Antibody recognition of a glyoxalase-like domain protein

The target was a bacterial glyoxalase-like domain protein: MFDHVIKVAFVVEDVAQAVEFYTQTLDLEVEARYPSGAGQGEDFVFLKSKTIYVELLPRKAMGGAPVGFHHLAFKADNVDTRLAELKRRGATITAEAFDAGVGGIRLGDFEGPGGVLLRLFSKPGL

The starting antibody Fv, with its heavy chain (HC) and light chain (LC) each numbered sequentially, was: VH: EVQLVESGGGLVQPGGSLRLSCAASGFTIKYGWMHWVRQAPGKGLEWLGEIAPRAGETDYADSVKGRFTISADTSKNTAYLQMNSLRAEDTAVYYCARSGFSYGGRALQYWGQGTLVTVSS VL: DIQMTQSPSSLSASVGDRVTITCRASQDIIYFLAWYQQKPGKAPKLLIYSASTLQSGVPSRFSGSGSGTDFTLTISSLQPEDFATYYCQQYYDLPFTFGQGTKVEIK

The predicted pose of the binder on its target:
Amino acid sequence: MFDHVIKVAFVVEDVAQAVEFYTQTLDLEVEARYPSGAGQGEDFVFLKSKTIYVELLPRKAMGGAPVGFHHLAFKADNVDTRLAELKRRGATITAEAFDAGVGGIRLGDFEGPGGVLLRLFSKPGL
Amino acid sequence: EVQLVESGGGLVQPGGSLRLSCAASGFTIKYGWMHWVRQAPGKGLEWLGEIAPRAGETDYADSVKGRFTISADTSKNTAYLQMNSLRAEDTAVYYCARSGFSYGGRALQYWGQGTLVTVSS
Amino acid sequence: DIQMTQSPSSLSASVGDRVTITCRASQDIIYFLAWYQQKPGKAPKLLIYSASTLQSGVPSRFSGSGSGTDFTLTISSLQPEDFATYYCQQYYDLPFTFGQGTKVEIK
């Protein structure tokens, strides 16, 4: 179905404070930032670990999603094909495949047990 | 496969009220935003407001703030526009639209076909 | 509020022409700009988002460019089905706002 878990994403209230914690306390490195459109400093932030990314999602950009764990992302070589197969297997699709508009990222979302948000993710070079 | 269907439009007198519905199919409205946009006859598009159905958070354009209320019922997969204190200038086709929550995703990806509201004495 | 100004308000063109429509924001909106196509009696259809990203199923003759305050929609070779009204829209800051529209008519 897909290669591996590539990213865990968290909604945070204060992006700058969260970046400071992950970089200073946990020694992760900022890999990329993308403006969210929710104001100055309210960026989506990718933090690199050895194996997976930690993504910080500014709460202001997330439609009232609660602070804390938001979604798990799985690497997929072809997001469109994998989403179609997930639908055939009975998964509830919550977002059809689309381009994120940044980084060459393609996304598609589905719901796991308990209403957890799951994401298929592809990006050139990963 | 994704479909938005507005209903509830019609003729109403000035000062009256009307409630529009936007029924969604092919996706769940729980995640992302539902929007209302109107277009007066022969005129351009005007964004009216949005709701994030998961938390119920709303925002409105100044032209309708205080008169219009957006709500959602995620169990019915439906968004609503309650319009009060209607005026002649509220005469328009009313569209619902949907956007996601990702990076560049607040663009209005899916649109209904619209429902006409006419405010006339 | 962020004002969006489109130019021109209308144009006449022939099939095969290159068409360019511009959109100017009153403030820096980075790349949070969308383009929509609307045919008479129909709902708008998303063409481009994030200034330059084509929506799925939109023909490659459509392209968008620009960032900051100045944006352009280009149709590289106009087709009969492209005669419509085109709107830009910023989604950088609330309230979201549209340009006044550009009507593309057959010459």
């Amino acid at each position: 179905m897909f290669d591996h878990v590539i990213k865990v994403a968290f909604v945070v209230e204060d992006v700058a404070q969260a970046v400071e914690f992950y970089t200073q306390t946990l020694d992760l490195e900022v890999e990329a930032r993308y403006p969210s459109g929710a104001g100055q400093g309210e960026d989506f932030v990718f933090l690199k670990s050895k194996t997976i990314y930690v993504e910080l999602l500014p709460r202001k950009a997330m439609g009232g999603a609660p602070v804390g764990f938001h979604h798990l992302a799985f690497k997929a070589d072809n997001v469109d094909t994998r989403l179609a197969e997930l639908k055939r297997r009975g998964a509830t699709i919550t977002a059809e495949a689309f381009d994120a508009g940044v980084g060459g990222i393609r996304l598609g979302d589905f719901e796991g047990p308990g209403g957890v948000l799951l994401r298929l993710f592809s990006k050139p070079g990963l | 496969e994704v479909q938005l269907v507005e209903s509830g439009g019609g003729l109403v007198q000035p000062g009256g009220s009307l409630r529009l519905s936007c029924a969604a199919s092919g996706f769940t409205i729980k995640y992302g935003w539902m929007h209302w946009v109107r277009q007066a006859p022969g005129k351009g598009l005007e964004w009216l407001g949005e709701i994030a159905p998961r938390a119920g958070e709303t925002d409105y354009a100044d032209s309708v703030k205080g008169r219009f209320t957006i709500s959602a019922d995620t169990s019915k997969n439906t968004a609503y526009l309650q319009m009060n204190s209607l005026r002649a200038e509220d005469t328009a086709v009313y569209y619902c639209a949907r956007s996601g929550f990702s990076y560049g995703g607040r663009a209005l990806q899916y649109w209904g076909q619209g429902t006409l509201v006419t405010v006339s004495s | 509020d962020i004002q969006m100004t489109q130019s021109p308000s209308s144009l006449s063109a022939s099939v095969g022409d290159r068409v360019t429509i511009t959109c100017r924001a009153s403030q820096d909106i980075i790349y949070f700009l969308a383009w929509y196509q609307q045919k008479p009696g129909k709902a708008p259809k998303l063409l481009i988002y994030s200034a330059s990203t084509l929506q799925s199923g939109v023909p490659s003759r459509f392209s968008g460019s620009g960032s900051g305050t100045d944006f352009t929609l280009t149709i590289s070779s106009l087709q009969p089905e492209d005669f419509a009204t085109y709107y830009c829209q910023q989604y950088y800051d609330l309230p979201f706002t549209f340009g006044q529209g550009t009507k593309v008519e057959i010459k």

All structures and binding effects described here were computed rather than measured.

The first mutant, HC Y31F/Y103M, was less likely to bind than the starting design, by the model. HC Y31 had rested on target T94 and hydrogen-bonded to E111 and the G115 backbone. HC Y103, in CDR-H3, had sat among target F44, F46, A100, V102, I105 and L107 while hydrogen-bonding to E55. Both edits removed a hydroxyl, and methionine also gave up the ring, but the mutant could not be placed reliably enough to apportion the loss. The starting design remained the reference, the best so far.

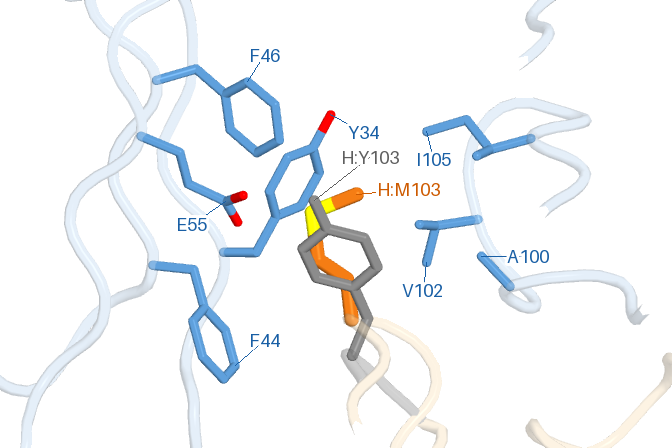
HC Y103M is shown with the old side chain in gray, the new one in orange and target residues, including F44, F46 and E55, in blue. Dashes in these pictures mark polar contacts in a single prediction; the discussion ignores those that don't recur across predictions.

LC S50G/L54E was predicted to be harmful. These CDR-L2 residues had only grazed the target, S50 at A100 and G101, and L54 at D99. The new glutamate may have been repelled by D99, although an uncertain pose left this untested.

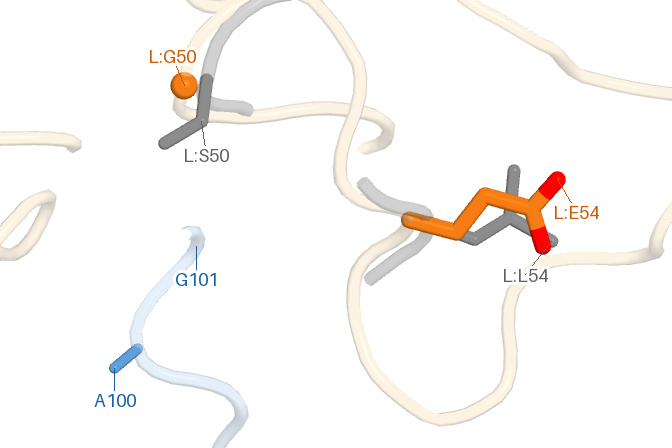
LC S50G/L54E is shown beside target A100 and G101.

HC A52N/A55E was far inferior by the score. The two CDR-H2 alanines had lain against target G63 and G64. Glycine lets a partner approach the backbone closely, so larger, polar side chains plausibly found too little room. No dependable pose emerged.

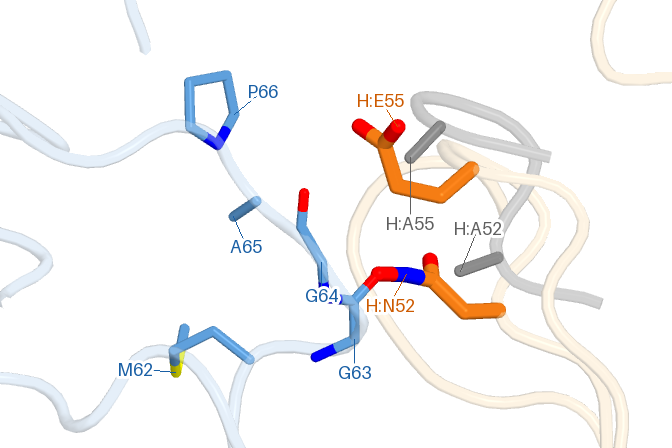
HC A52N/A55E is shown with the target loop from M62 to P66.

HC G105Q/LC Y91D was predicted to be beneficial and became the reference. Neither original residue had touched the target consistently. HC Q105 now hydrogen-bonded to the target A100 backbone, while LC D91 still made no lasting contact. Nearby, HC F101 traded target M62 and H70 for F98, LC Y31 gained target P35, and HC R98 lost its bond to the target T94 backbone. The glutamine's bond was an appealing explanation, but neither edit was tested alone.

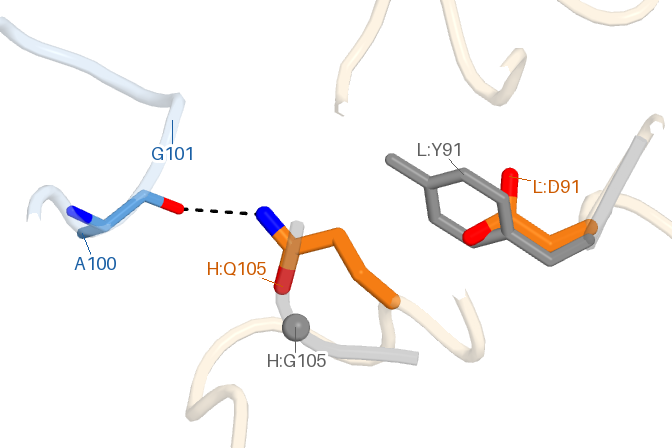
HC G105Q/LC Y91D is shown with target A100 and G101.

HC R54Y/S102G lowered the modelled likelihood of binding. HC Y54 settled on target A65 and P66, where the arginine had merely brushed P66 and H70. Glycine at HC 102, however, gave up the serine's hydrogen bond to target R119, and HC E57 lost its bond to the target G64 backbone. These polar losses may have outweighed the added packing.

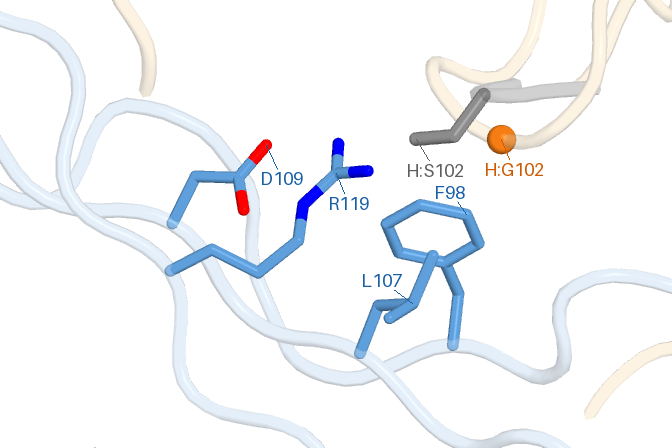
HC S102G is shown near target F98, L107, D109 and R119.

HC Y103R/LC S50R was predicted to be strongly deleterious, and its pose was unresolved. In principle, arginine at HC 103 could pair with target E55, but it would also bring a charge among the nonpolar F44, F46 and V102. LC S50 had fitted against target G101 in the reference, where a long side chain may have been hard to accommodate.

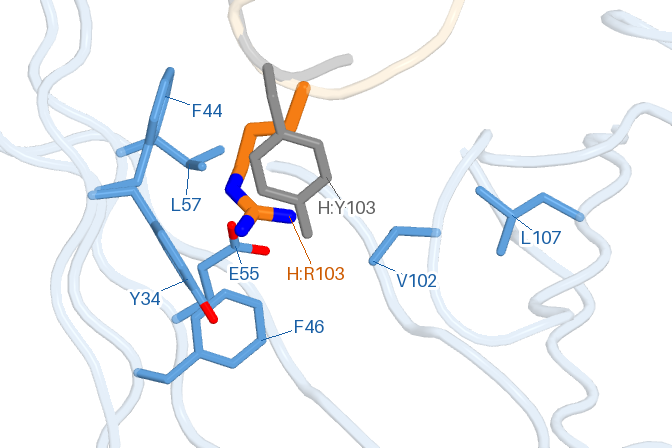
HC Y103R is shown among target F44, F46, E55 and V102.

By the model, HC E57L/Y103V was much less likely to bind. HC E57 had formed a salt bridge with target R59 and a hydrogen bond to the G64 backbone, neither of which a leucine side chain can make. Valine at HC 103 was probably too short to fill the tyrosine's pocket, and it had no hydroxyl for target E55. The model found no convincing placement.

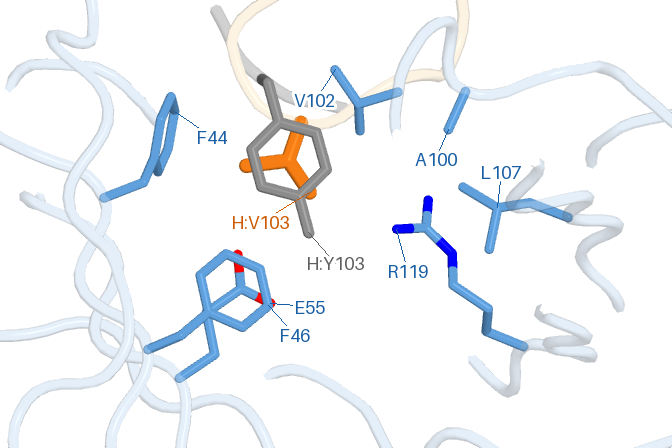
HC Y103V is shown with target F44, F46, E55 and L107.

HC Y31L/A55K was predicted to be very harmful and likewise lacked a trustworthy pose. Leucine could not reproduce the tyrosine's hydrogen bonds to target E111 and G115. Lysine put a long, charged side chain where alanine had met target G64, again suggesting crowding at that loop.

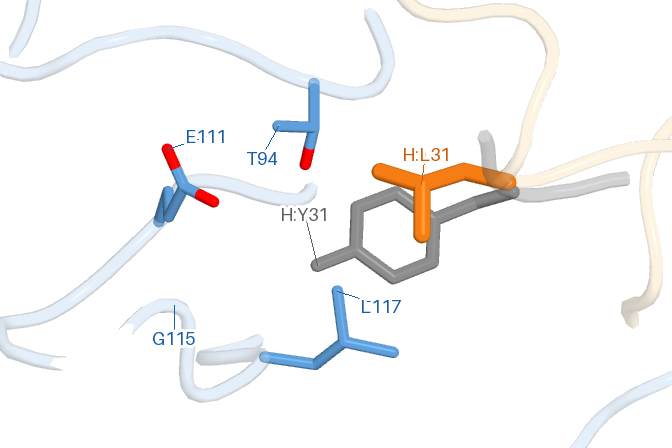
HC Y31L is shown near target T94, E111 and G115.

The mutant HC Y31L/LC F32G fell far below the reference by the score. Neither new residue kept a steady hold on the target, whereas LC F32 had covered target P35, S36 and G37. The antibody shifted, and HC Q105 lost its bond to target A100. LC Y92 picked up contacts with target P35 and G39, which apparently did not compensate.

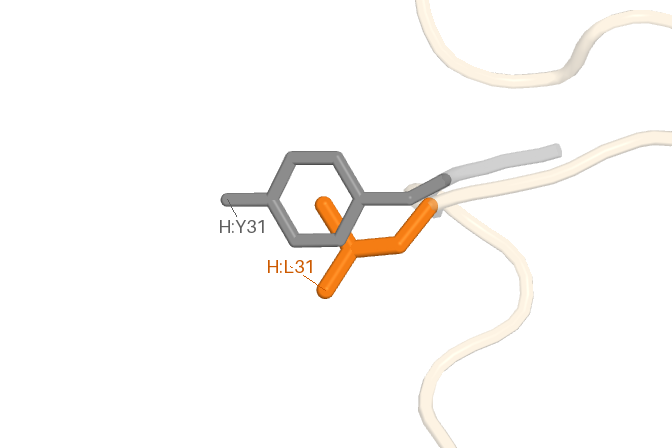
HC Y31L is shown with the old binder laid onto the new pose and no target residue close enough to be drawn.

HC Y31S/R54Y was superior by the score and was adopted as the reference. HC S31 retained none of the tyrosine's contacts, so those were evidently dispensable in this setting. HC Y54 again lay on target A65 and P66, a natural pairing of an aromatic ring with a small nonpolar patch. HC P53 gained target G63, while HC A55 and E57 loosened their hold on target G64, and HC T28 left target T94. The contrast with the earlier R54Y mutant suggested that losing HC S102 had been costly, though the two also differed at HC 31.

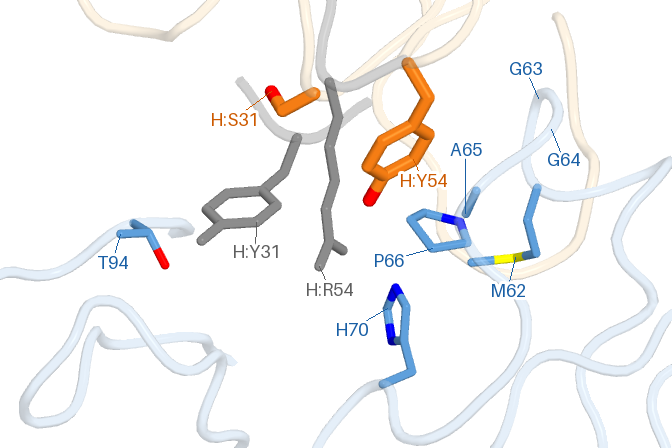
HC Y31S/R54Y is shown with target A65, P66, H70 and T94.

HC Y54T/Y103R was predicted to be highly deleterious. Threonine offered less surface to target A65 and P66, and arginine once more displaced the ring from between target F44, F46 and V102. No pose was credible, but a second large loss involving Y103R strengthened the inference that this pocket preferred tyrosine.

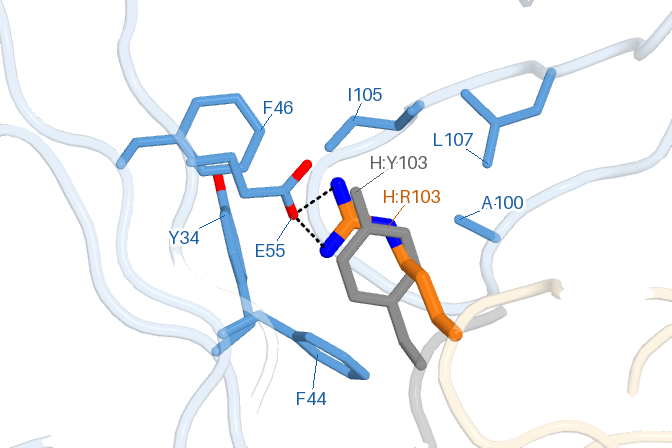
HC Y103R is shown with target Y34, F44, F46 and E55.

For LC Y31I/Y92H, the model made binding far less likely. LC Y31 had spanned target P35 and V102, whereas isoleucine only skimmed G101. Histidine at LC 92 kept just a trace of the tyrosine's contact with target G37. Both smaller side chains seemed to lack the reach to cover these loops.

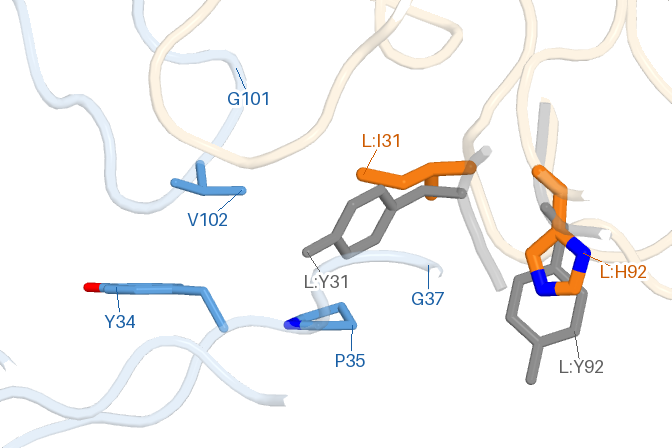
LC Y31I/Y92H is shown with target P35, G37, G101 and V102.

LC F32G/Y92R was greatly inferior by the score. Glycine surrendered most of the phenylalanine's contact with target P35 and S36. In a shifted pose, LC R92 leaned on target P35, made a backbone hydrogen bond with G39 and formed a salt bridge with D43. Meanwhile, HC W33 lost target M62 and HC Y54 lost target P66. Both F32G mutants had moved and fared poorly, suggesting that the ring helped to seat the antibody.

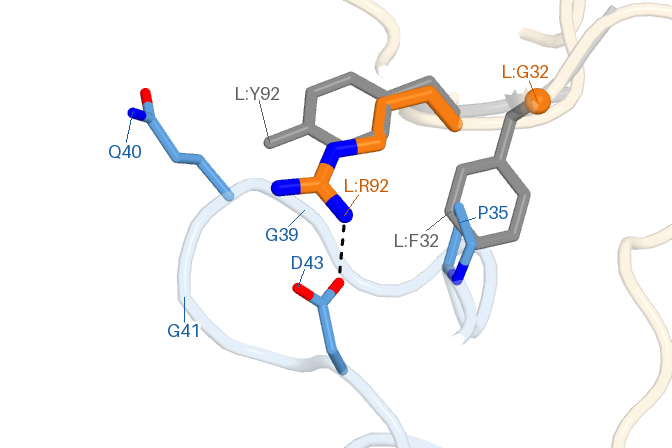
LC F32G/Y92R is shown with target P35, G39 and D43, with the old binder laid onto the new pose.

A strongly harmful effect was predicted for HC W33F/G104R. Phenylalanine offered a smaller face than the tryptophan that had covered target M62 and G63. HC G104 had lightly touched target S36 and F44, and an arginine there may have crowded the neighbouring HC Y103. The pose was too uncertain to confirm either idea.

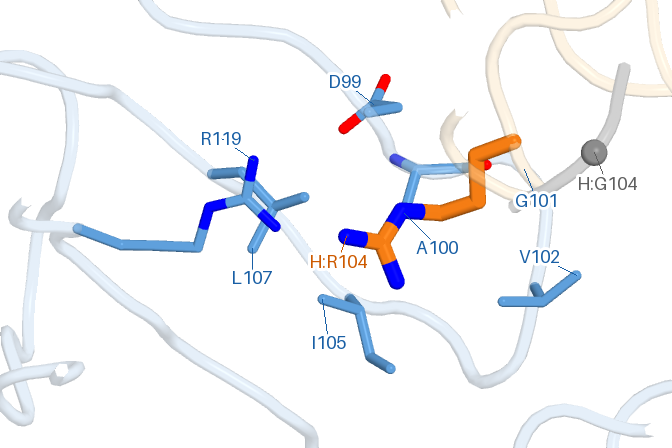
HC G104R, laid onto the earlier design's pose, is shown near target A100, V102 and R119.

HC I29R/S31Y was predicted to be helpful and became the reference. Neither position had been making steady contact. HC R29 now lay against target F98 and formed a salt bridge with D109, despite the like charge of nearby R119. The restored HC Y31 did not return to target E111, but covered G64, A65 and P66, taking over the patch from HC Y54. HC G32 and T28 gained hydrogen bonds to the backbones of target G63 and T94, respectively. The gain probably reflected this rearrangement of CDR-H1 and could not be assigned to one edit.

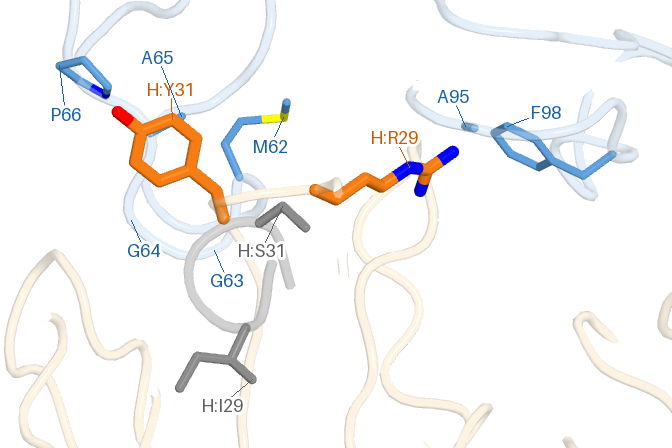
HC I29R/S31Y is shown with target G64, A65, P66 and F98.

This mutant was the best overall, far superior to the start by the score, with a confidently modelled interface. It carried HC I29R/R54Y/G105Q and LC Y91D: VH: EVQLVESGGGLVQPGGSLRLSCAASGFTRKYGWMHWVRQAPGKGLEWLGEIAPYAGETDYADSVKGRFTISADTSKNTAYLQMNSLRAEDTAVYYCARSGFSYGQRALQYWGQGTLVTVSS VL: DIQMTQSPSSLSASVGDRVTITCRASQDIIYFLAWYQQKPGKAPKLLIYSASTLQSGVPSRFSGSGSGTDFTLTISSLQPEDFATYYCQQDYDLPFTFGQGTKVEIK

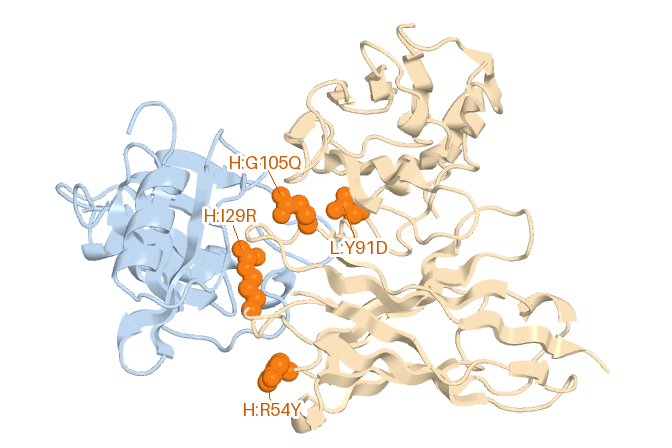
The final complex is shown with the target in pale blue, the binder in pale orange and side chains that differ from the start as orange spheres.

For this target, the predictions favored tyrosine at HC 103, filling the pocket of target F44, F46 and V102 and bonding to E55. They favored aromatic cover for two target loops: LC Y31 and F32 around P35, with LC Y92 alongside, and HC W33 and Y31 along A61 to P66. Polar partners completed the interface, with HC R29 meeting target D109, HC E57 meeting target R59, HC S102 meeting target R119 and HC Q105 meeting the target A100 backbone. Although every edit was tested in a pair, the results argued against replacing HC Y103, shrinking HC W33 or the LC rings at 31, 32 and 92, or putting bulky polar residues at HC 52, 55 and 104 or LC 50.